The target was a response regulator transcription factor from Actinomycetes, possibly a single domain of it. The binding site combined a hydrophobic patch on its helices, arginines beside that patch, and two loop segments, one at the end of the chain.

Target sequence: ATPAGNRARELARLAGQRSPGSTTGGQVELTAREREVARLAAQGLRTRDIAGRLRVSPRTVDTHLAHIYGKLGVSSRVELVRLLSVAP

Starting nanobody: EVQLVESGGGLVQPGGSLRLSCAASGRTFSNSFMAWFRQAPGQEREFVAGIILSVGYPLYADSVRGRFTNSRDNSKNTLYLQMNSLRAEDTAVYYCAALRYQPEVDKSRPEYYDYWGQGTLVTVSS

Predicted structure:
Amino acid sequence: ATPAGNRARELARLAGQRSPGSTTGGQVELTAREREVARLAAQGLRTRDIAGRLRVSPRTVDTHLAHIYGKLGVSSRVELVRLLSVAP
Amino acid sequence: EVQLVESGGGLVQPGGSLRLSCAASGRTFSNSFMAWFRQAPGQEREFVAGIILSVGYPLYADSVRGRFTNSRDNSKNTLYLQMNSLRAEDTAVYYCAALRYQPEVDKSRPEYYDYWGQGTLVTVSS
Repeated sequence: ATPAGNRARELARLAGQRSPGSTTGGQVELTAREREVARLAAQGLRTRDIAGRLRVSPRTVDTHLAHIYGKLGVSSRVELVRLLSVAP
Repeated sequence: EVQLVESGGGLVQPGGSLRLSCAASGRTFSNSFMAWFRQAPGQEREFVAGIILSVGYPLYADSVRGRFTNSRDNSKNTLYLQMNSLRAEDTAVYYCAALRYQPEVDKSRPEYYDYWGQGTLVTVSS
């Protein structure tokens, strides 16, 4: 975990606080790629492994994760996994 | 207050398919989780599938993963459950339920759900 990764996570959290995606009725759903990234992250794959699986750069995965965190109102991988579990 | 009405149940042979619908009406809430539960005779209600409404992310019980698919029509406030490759053990009354979403809640526990539909019967038999 680098300062850049922590900063991106913090910025996504703050953005969610200021104006978290309008309303549920107008909320932007996870894109197909974001769903794939979220699913793999929830399975415990690290960023580089997700990047390899999806054949994209690690930076691209981090960008997807930042968007996912903002859309779901979470700020960490642990929170993401908990949120996406049936029985956390 | 939210009202939930299920439909689409019926009799189907093993290996067949059905699509259930849950129409939601009344006041909506911005952080809802909607779920399908099922209850066979003599059994407790069992979590089947759900969806985090704010982002459309589906969750599934292990027993139905790969066979059932959640989806929704945002314009109609309707949740769908597409059930494929049905088996005799899928026979149950299926219920739609909704709760105010909280990250730490065990979503498989019926006692956390504030709203329930009346149920729709699915029978898988030859």

Residues are numbered sequentially along each chain, without an antibody numbering scheme. All structures and outcomes here were computed, and none was verified by experiment.

At the start, the nanobody's CDR2 lay against target Leu30, Leu72, Leu83 and Leu84, while CDR3 ran along target Leu83 to Ala87. Framework Arg72 formed a salt bridge with target Glu29. Each trial mutated the nanobody and was compared with the baseline, the best design up to that point.

## Trial 1: Ser30, Val55, Lys107

The mutations were Ser30 to His, Val55 to Phe and Lys107 to Ile. Ser30, in CDR1, had no lasting contact. Val55, in CDR2, touched target Leu30, Lys71 and Leu72 and made a backbone hydrogen bond with Leu30. Lys107, in CDR3, hydrogen-bonded to the target backbone at Leu83, Ser85 and Val86.

The variant was a much poorer predicted binder and could not be placed reliably. Isoleucine cannot supply lysine's side-chain hydrogen bonds, which may have contributed.

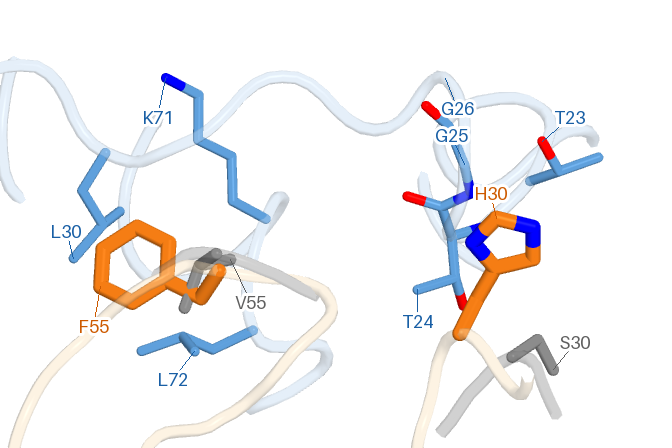
Val55 to Phe and Ser30 to His near target Leu30, Lys71 and Leu72, with old side chains gray, new ones orange and target residues blue. Dashes in these pictures mark polar contacts in a single prediction; the text follows the consensus of the predictions, so the two can differ.

## Trial 2: Tyr57, Lys107

Tyr57, which rested on target Leu30 and Leu84, was changed to Phe, and the hydrogen-bonding Lys107 to Leu.

This gave a poorer predicted binder with an uncertain pose. Both mutations removed a polar group, but only the lysine had been making hydrogen bonds to the target, so it was the likelier loss.

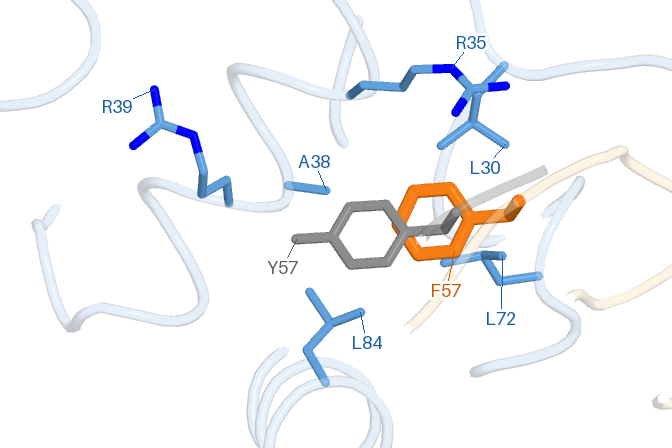
Tyr57 to Phe beside target Leu30, Arg35 and Leu84.

## Trial 3: Pro58, Ser108

Pro58 to Glu was paired with Ser108 to Gly. The old residues only grazed target Arg35 and Val86, respectively.

The pair made a poorer predicted binder. Glu58 found no partner, and the pose shifted so that nanobody Lys107 lost its bonds to target Ser85 and Val86. Removing a proline and adding a glycine may have loosened the loops.

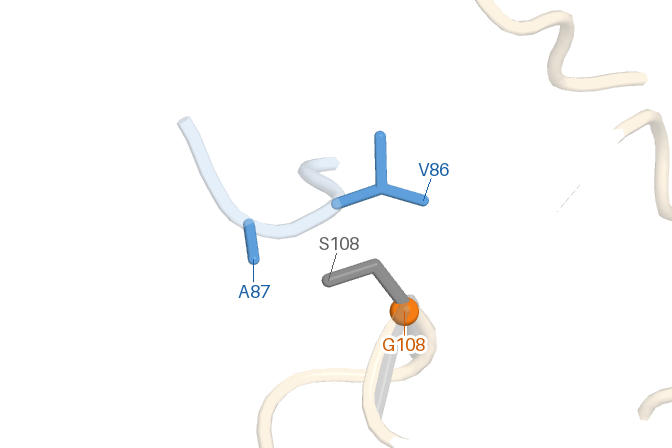
Ser108 to Gly near target Val86 and Ala87.

## Trial 4: Ser54, Val105, Asp106

Ser54 became Glu, and Val105 and Asp106 both became Tyr. Ser54 had brushed target Gln27 and Val28, Val105 had brushed Val86 and Pro88, and Asp106 had rested on Ala87.

The result was a poorer predicted binder. Tyr105 packed and hydrogen-bonded against target Arg82, but Glu54 touched little, Tyr106 made no lasting contact, and Lys107 lost its backbone bond with target Val86. The new contact apparently did not repay the disturbance to CDR3.

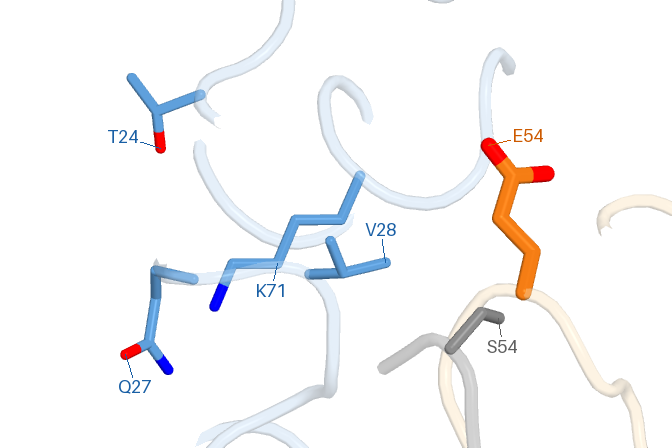
Ser54 to Glu near target Gln27, Val28 and Lys71.

## Trial 5: Tyr57, Pro58, Tyr101

This trial combined Tyr57 to Asp, Pro58 to Asn and Tyr101 to Arg. Tyr57 covered target Leu30 and Leu84, Pro58 was just within reach of Arg35, and Tyr101, in CDR3, had no steady partner.

A much poorer predicted binder emerged, with no dependable pose. Putting a carboxylate against leucines was a plausible cause, since burying an unpaired charge is costly.

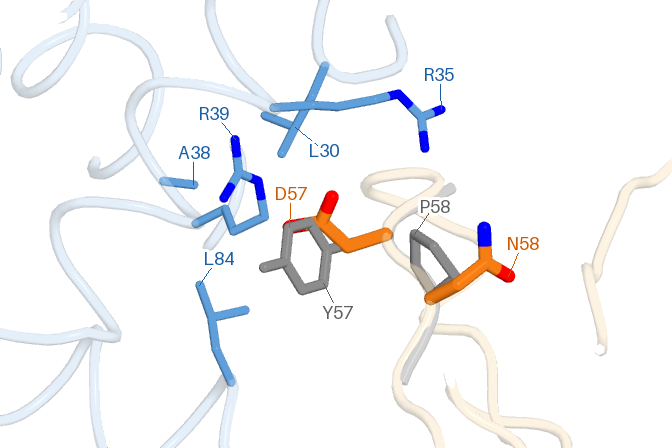
Tyr57 to Asp and Pro58 to Asn near target Leu30, Arg35 and Leu84.

## Trial 6: Val55, Tyr57

Val55 was changed to Lys and Tyr57 to Val. Together they had covered target Leu30, Lys71, Leu72 and Leu84.

The variant was a far poorer predicted binder, and its position was unresolved. A charge at 55 and a short side chain at 57 probably matched the leucine patch badly.

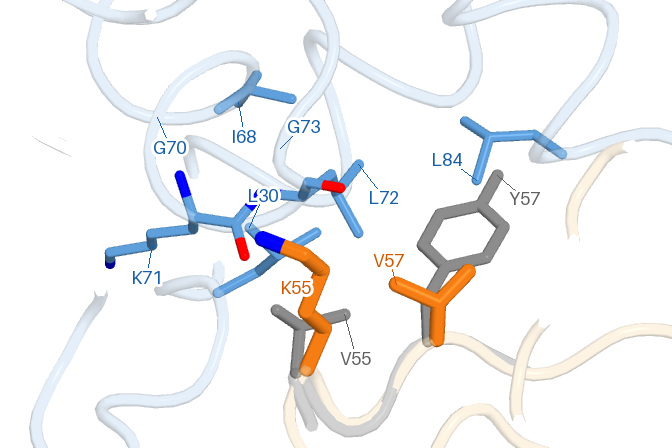
Val55 to Lys and Tyr57 to Val near target Leu30, Lys71, Leu72 and Leu84.

## Trial 7: Gly56, Leu59, Ser108

The mutations were Gly56 to Ser, Leu59 to Gly and Ser108 to Phe. Gly56 had hydrogen-bonded through its backbone to target Arg35, Leu59 had lain on Leu84 and Val86, and Ser108 had skimmed Val86.

They produced a poorer predicted binder without a trustworthy pose. Deleting the leucine side chain presumably cost hydrophobic contact, although the other mutations could also have mattered.

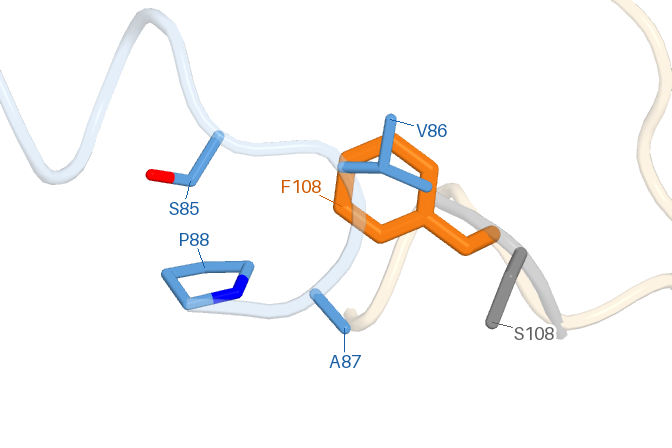
Ser108 to Phe beside target Ser85 to Pro88.

## Trial 8: Val55, Asp106, Lys107

Val55 to Lys was combined with Asp106 to Arg and Lys107 to Tyr. Val55 had sat by target Leu30 and Leu72, Asp106 on Ala87, and Lys107 along the backbone of Leu83, Ser85 and Val86.

This was a much poorer predicted binder, with no settled placement. Both contacting loops had changed, and either could have been responsible.

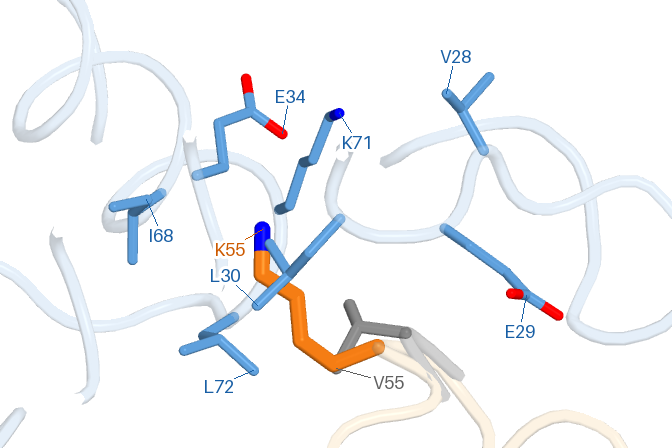
Val55 to Lys near target Leu30, Lys71 and Leu72.

## Trial 9: Leu53, Gly56

Leu53, which had no regular contact, became Phe. Gly56, the backbone partner of target Arg35, became Leu.

The outcome was a poorer predicted binder. Phe53 stayed out of contact, while Leu56 leaned on Arg35 without the hydrogen bond. The pose shifted, and nanobody Val55 left target Lys71. Added packing elsewhere seemingly did not compensate.

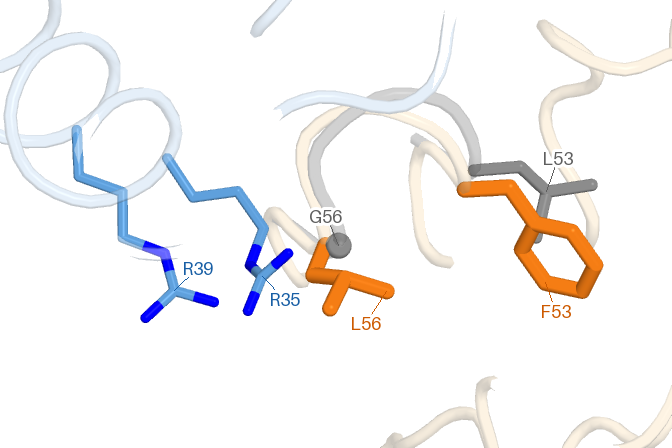
Gly56 to Leu and Leu53 to Phe, with target Arg35 and Arg39.

## Trial 10: Ser30, Gly56

Ser30 to Gln altered a residue with no steady contact, and Gly56 to Glu again replaced the partner of target Arg35.

The variant was neither a better nor a poorer predicted binder, so the baseline stayed. Gln30 touched the target only faintly. Glu56 lay against Arg35, and its backbone bonded to target Arg39 instead. A negative charge near these arginines may have offset the loss of glycine, though no salt bridge appeared.

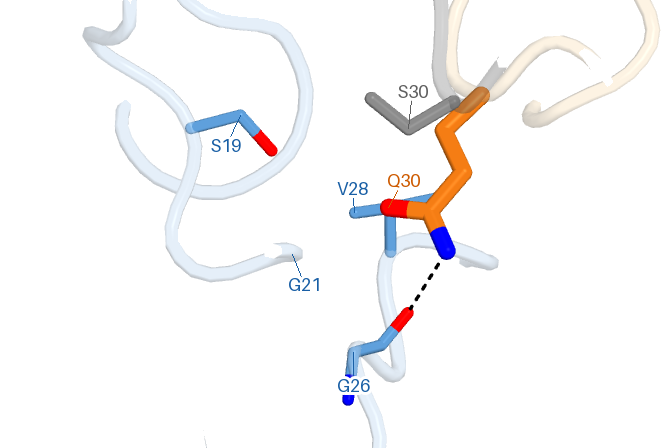
Ser30 to Gln near target Ser19, Gly26 and Val28.

## Trial 11: Tyr57, Asp106

Tyr57 was mutated to Ser and Asp106 to Asn. The tyrosine had covered target Leu30 and Leu84, and the aspartate had touched Ala87.

The design became a much poorer predicted binder and lacked a credible pose. Small, polar serine probably could not cover the leucines, although the lost charge at 106 was not tested separately.

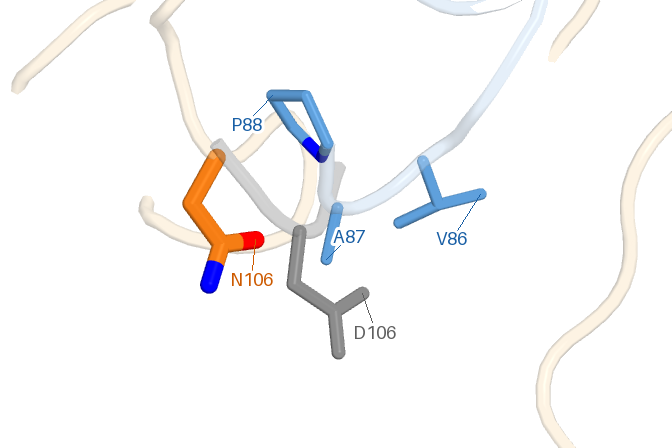
Asp106 to Asn near target Val86, Ala87 and Pro88.

## Trial 12: Gly56, Pro58, Leu59

Neighboring residues changed together: Gly56 to Gln, Pro58 to Trp and Leu59 to Phe. The first two had been next to target Arg35, and Leu59 on Leu84 and Val86.

A poorer predicted binder resulted. Gln56 made the same contacts as Glu56 had, Trp58 found none, and Phe59 extended to target Ser85. The pose moved and broke the salt bridge from nanobody Arg72 to target Glu29, perhaps outweighing the extra packing.

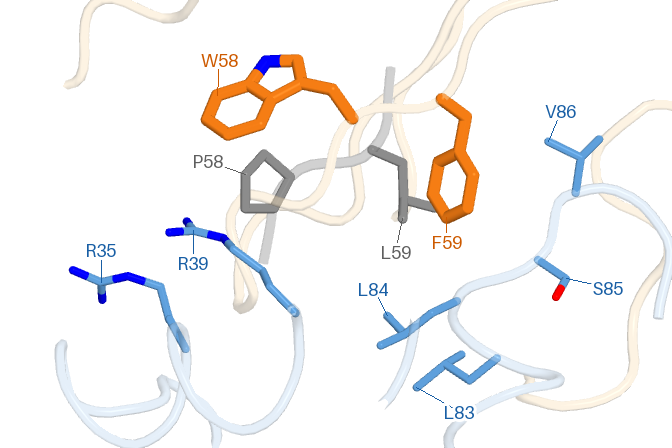
Leu59 to Phe and Pro58 to Trp, with target Arg35, Leu84, Ser85 and Val86.

## Trial 13: Gly56, Pro58

Gly56 to Lys and Pro58 to Val replaced the residues that bonded to and grazed target Arg35, respectively.

This too was a poorer predicted binder. Lys56 brought its positive charge close to Arg35, Val58 had no lasting contact, and the salt bridge to target Glu29 was lost. Repulsion would fit the contrast with the glutamate variant of trial 10.

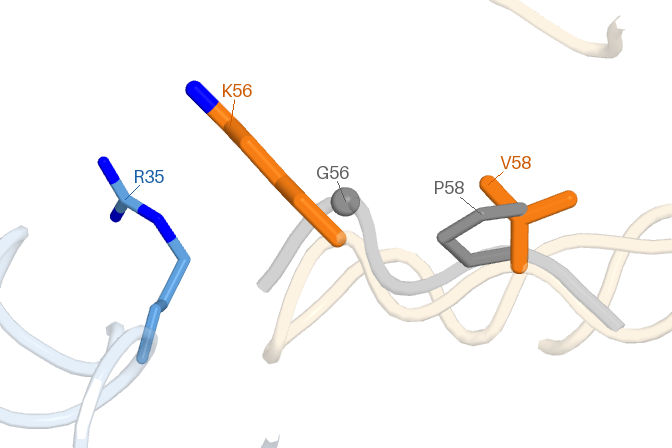
Gly56 to Lys and Pro58 to Val beside target Arg35.

## Trial 14: Val55, Pro103

Val55 was mutated to Trp and Pro103, in CDR3, to Ala. The valine had touched target Leu30, Lys71 and Leu72, and the proline Leu83.

The variant was a much better predicted binder and became the baseline, carrying both mutations forward. In a shifted pose, Trp55 reached target Leu30, Arg35, Ala38, Arg39, Leu72 and Leu84. Nanobody Ser54 took over the backbone bond with Leu30, while Gly56 lost its bond to Arg35. Ala103 made only light contact, so the likelier source of the gain was the broad indole ring filling space that valine could not.

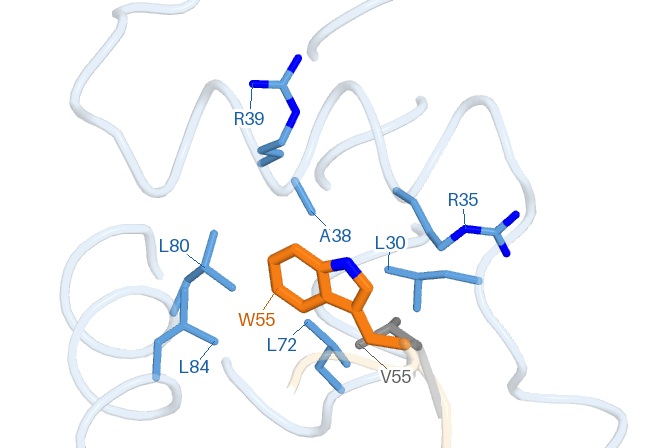
Val55 to Trp among target Leu30, Arg35, Ala38, Arg39, Leu72 and Leu84.

## Trial 15: Trp55, Ala103

Trp55, which spanned the hydrophobic patch, became Ile. Ala103, lightly touching target Gly73, Val74 and Leu83, became Val.

Against the new baseline, this was a far poorer predicted binder. Ile55 regained the backbone bond with target Leu30 but packed only against Leu30 and Leu72, and Val103 lost contact. Hydrophobicity without the ring's reach seemed insufficient.

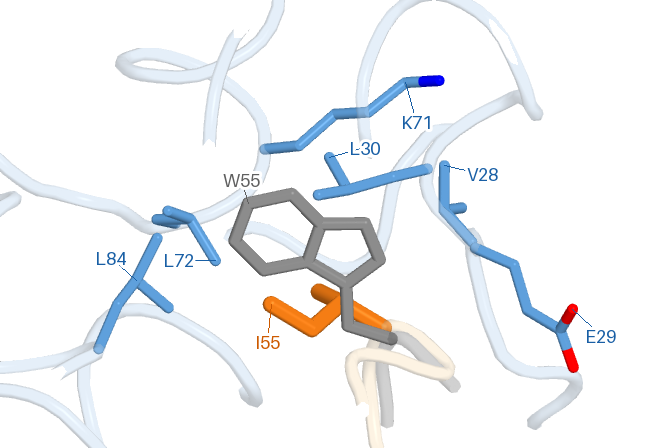
Trp55 to Ile near target Leu30, Leu72 and Leu84.

## Trial 16: Trp55, Tyr57

Trp55 to Val removed the ring from the patch, and Tyr57 to Leu replaced a residue now resting on target Leu84.

The combination was a much poorer predicted binder. Val55 resumed its original contacts and Leu57 touched target Leu30 and Leu84, but nanobody Lys107 lost its bonds to Ser85 and Val86. Ala103 was still present, which supported tryptophan as the main contributor in trial 14.

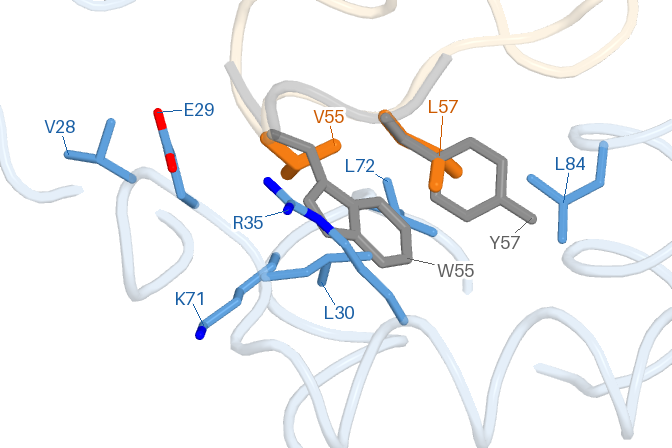
Trp55 to Val and Tyr57 to Leu near target Leu30, Leu72 and Leu84.

## Trial 17: Ser54, Tyr57, Tyr112

The mutations were Ser54 to Ala, Tyr57 to Met and Tyr112 to Phe. Ser54 had a backbone bond with target Leu30, Tyr57 lay on Leu84, and Tyr112, in CDR3, grazed Arg9.

They gave a better predicted binder, and all three entered the baseline. Ala54 and Met57 kept their predecessors' contacts, while Phe112 had none. As the pose adjusted, Trp55 exchanged target Arg39 for Leu80, Tyr101 hydrogen-bonded to the backbone of target Leu72, and Ala103 met Glu79. Flexible methionine may have let the ring settle further, but no mutation was isolated.

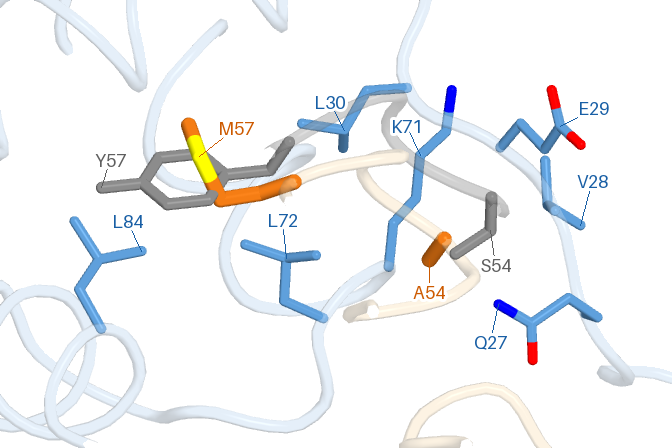
Ser54 to Ala and Tyr57 to Met near target Leu30 and Leu84.

## Trial 18: Ser30, Trp55, Tyr101

Ser30 became Asp, Trp55 Val and Tyr101 Ser. Ser30 had skimmed target Lys71 and Leu72, Trp55 had filled the patch, and Tyr101 had lain on Leu72 and Leu83 while bonding to the Leu72 backbone.

What followed was a much poorer predicted binder. Asp30 and Ser101 had no steady partners, and Val55 moved to target Ala38, Arg39 and Leu84. The backbone bond to target Leu30 and the salt bridge to Glu29 disappeared. Losing both aromatic rings probably unseated the nanobody.

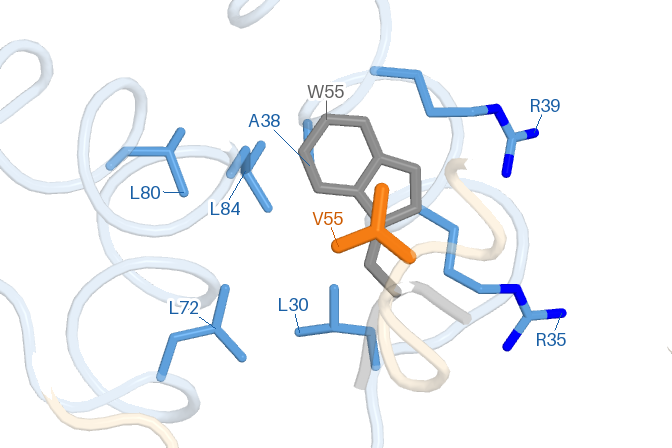
Trp55 to Val among target Leu30, Ala38, Arg39, Leu72 and Leu84.

## Trial 19: Asn31, Ala54, Lys107

Asn31 to Leu accompanied Ala54 to Asn and Lys107 to Tyr. Asn31, in CDR1, had brushed target Leu72, and Ala54 had bonded to the Leu30 backbone. Lys107 had packed against Leu83 and Val86 while bonding to that stretch of backbone.

The variant was a far poorer predicted binder and could not be positioned with confidence. Tyrosine probably could not reproduce lysine's hydrogen bonds, though the other mutations may have shared the cost.

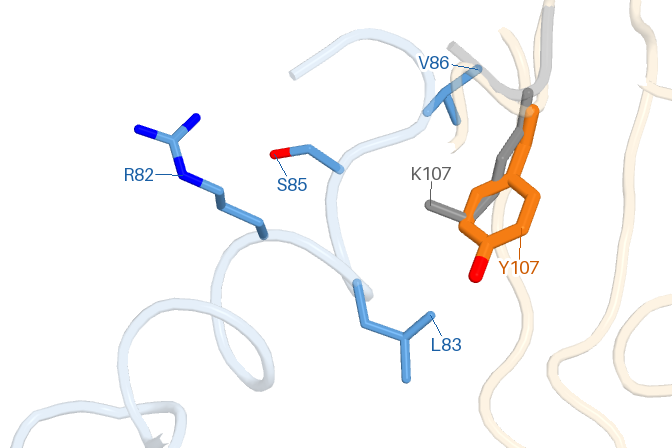
Lys107 to Tyr near target Leu83, Ser85 and Val86.

## What the target favors

The best design came from trial 17 and carried Ala54, Trp55, Met57, Ala103 and Phe112. It was a much better predicted binder than the start, with a confidently modelled interface.

Final nanobody: EVQLVESGGGLVQPGGSLRLSCAASGRTFSNSFMAWFRQAPGQEREFVAGIILAWGMPLYADSVRGRFTNSRDNSKNTLYLQMNSLRAEDTAVYYCAALRYQAEVDKSRPEFYDYWGQGTLVTVSS

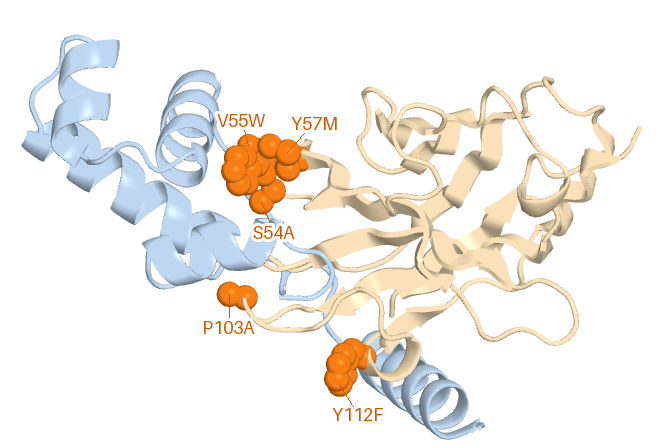
The final complex, with the target pale blue, the nanobody pale orange and the mutated side chains as orange spheres.

The predictions favored tryptophan at nanobody position 55, spanning target Leu30, Arg35, Ala38, Leu72, Leu80 and Leu84. Around it they favored hydrophobic cover from Ile52 on target Leu83, Met57 and Leu59 on Leu84, Phe47 on Val86, and Tyr101 on Leu72 and Leu83. Polar contacts secured the edges: Lys107 to the target backbone at Leu83, Ser85 and Val86, the backbone of Ala54 to target Leu30, and framework Arg72 to target Glu29.

The predictions disfavored smaller or charged residues at 55, short or polar ones at 57, positive charge at 56 near target Arg35, and replacement of Pro58, Asp106 or Lys107. Because every trial combined mutations, these preferences remained inferences from recurring patterns.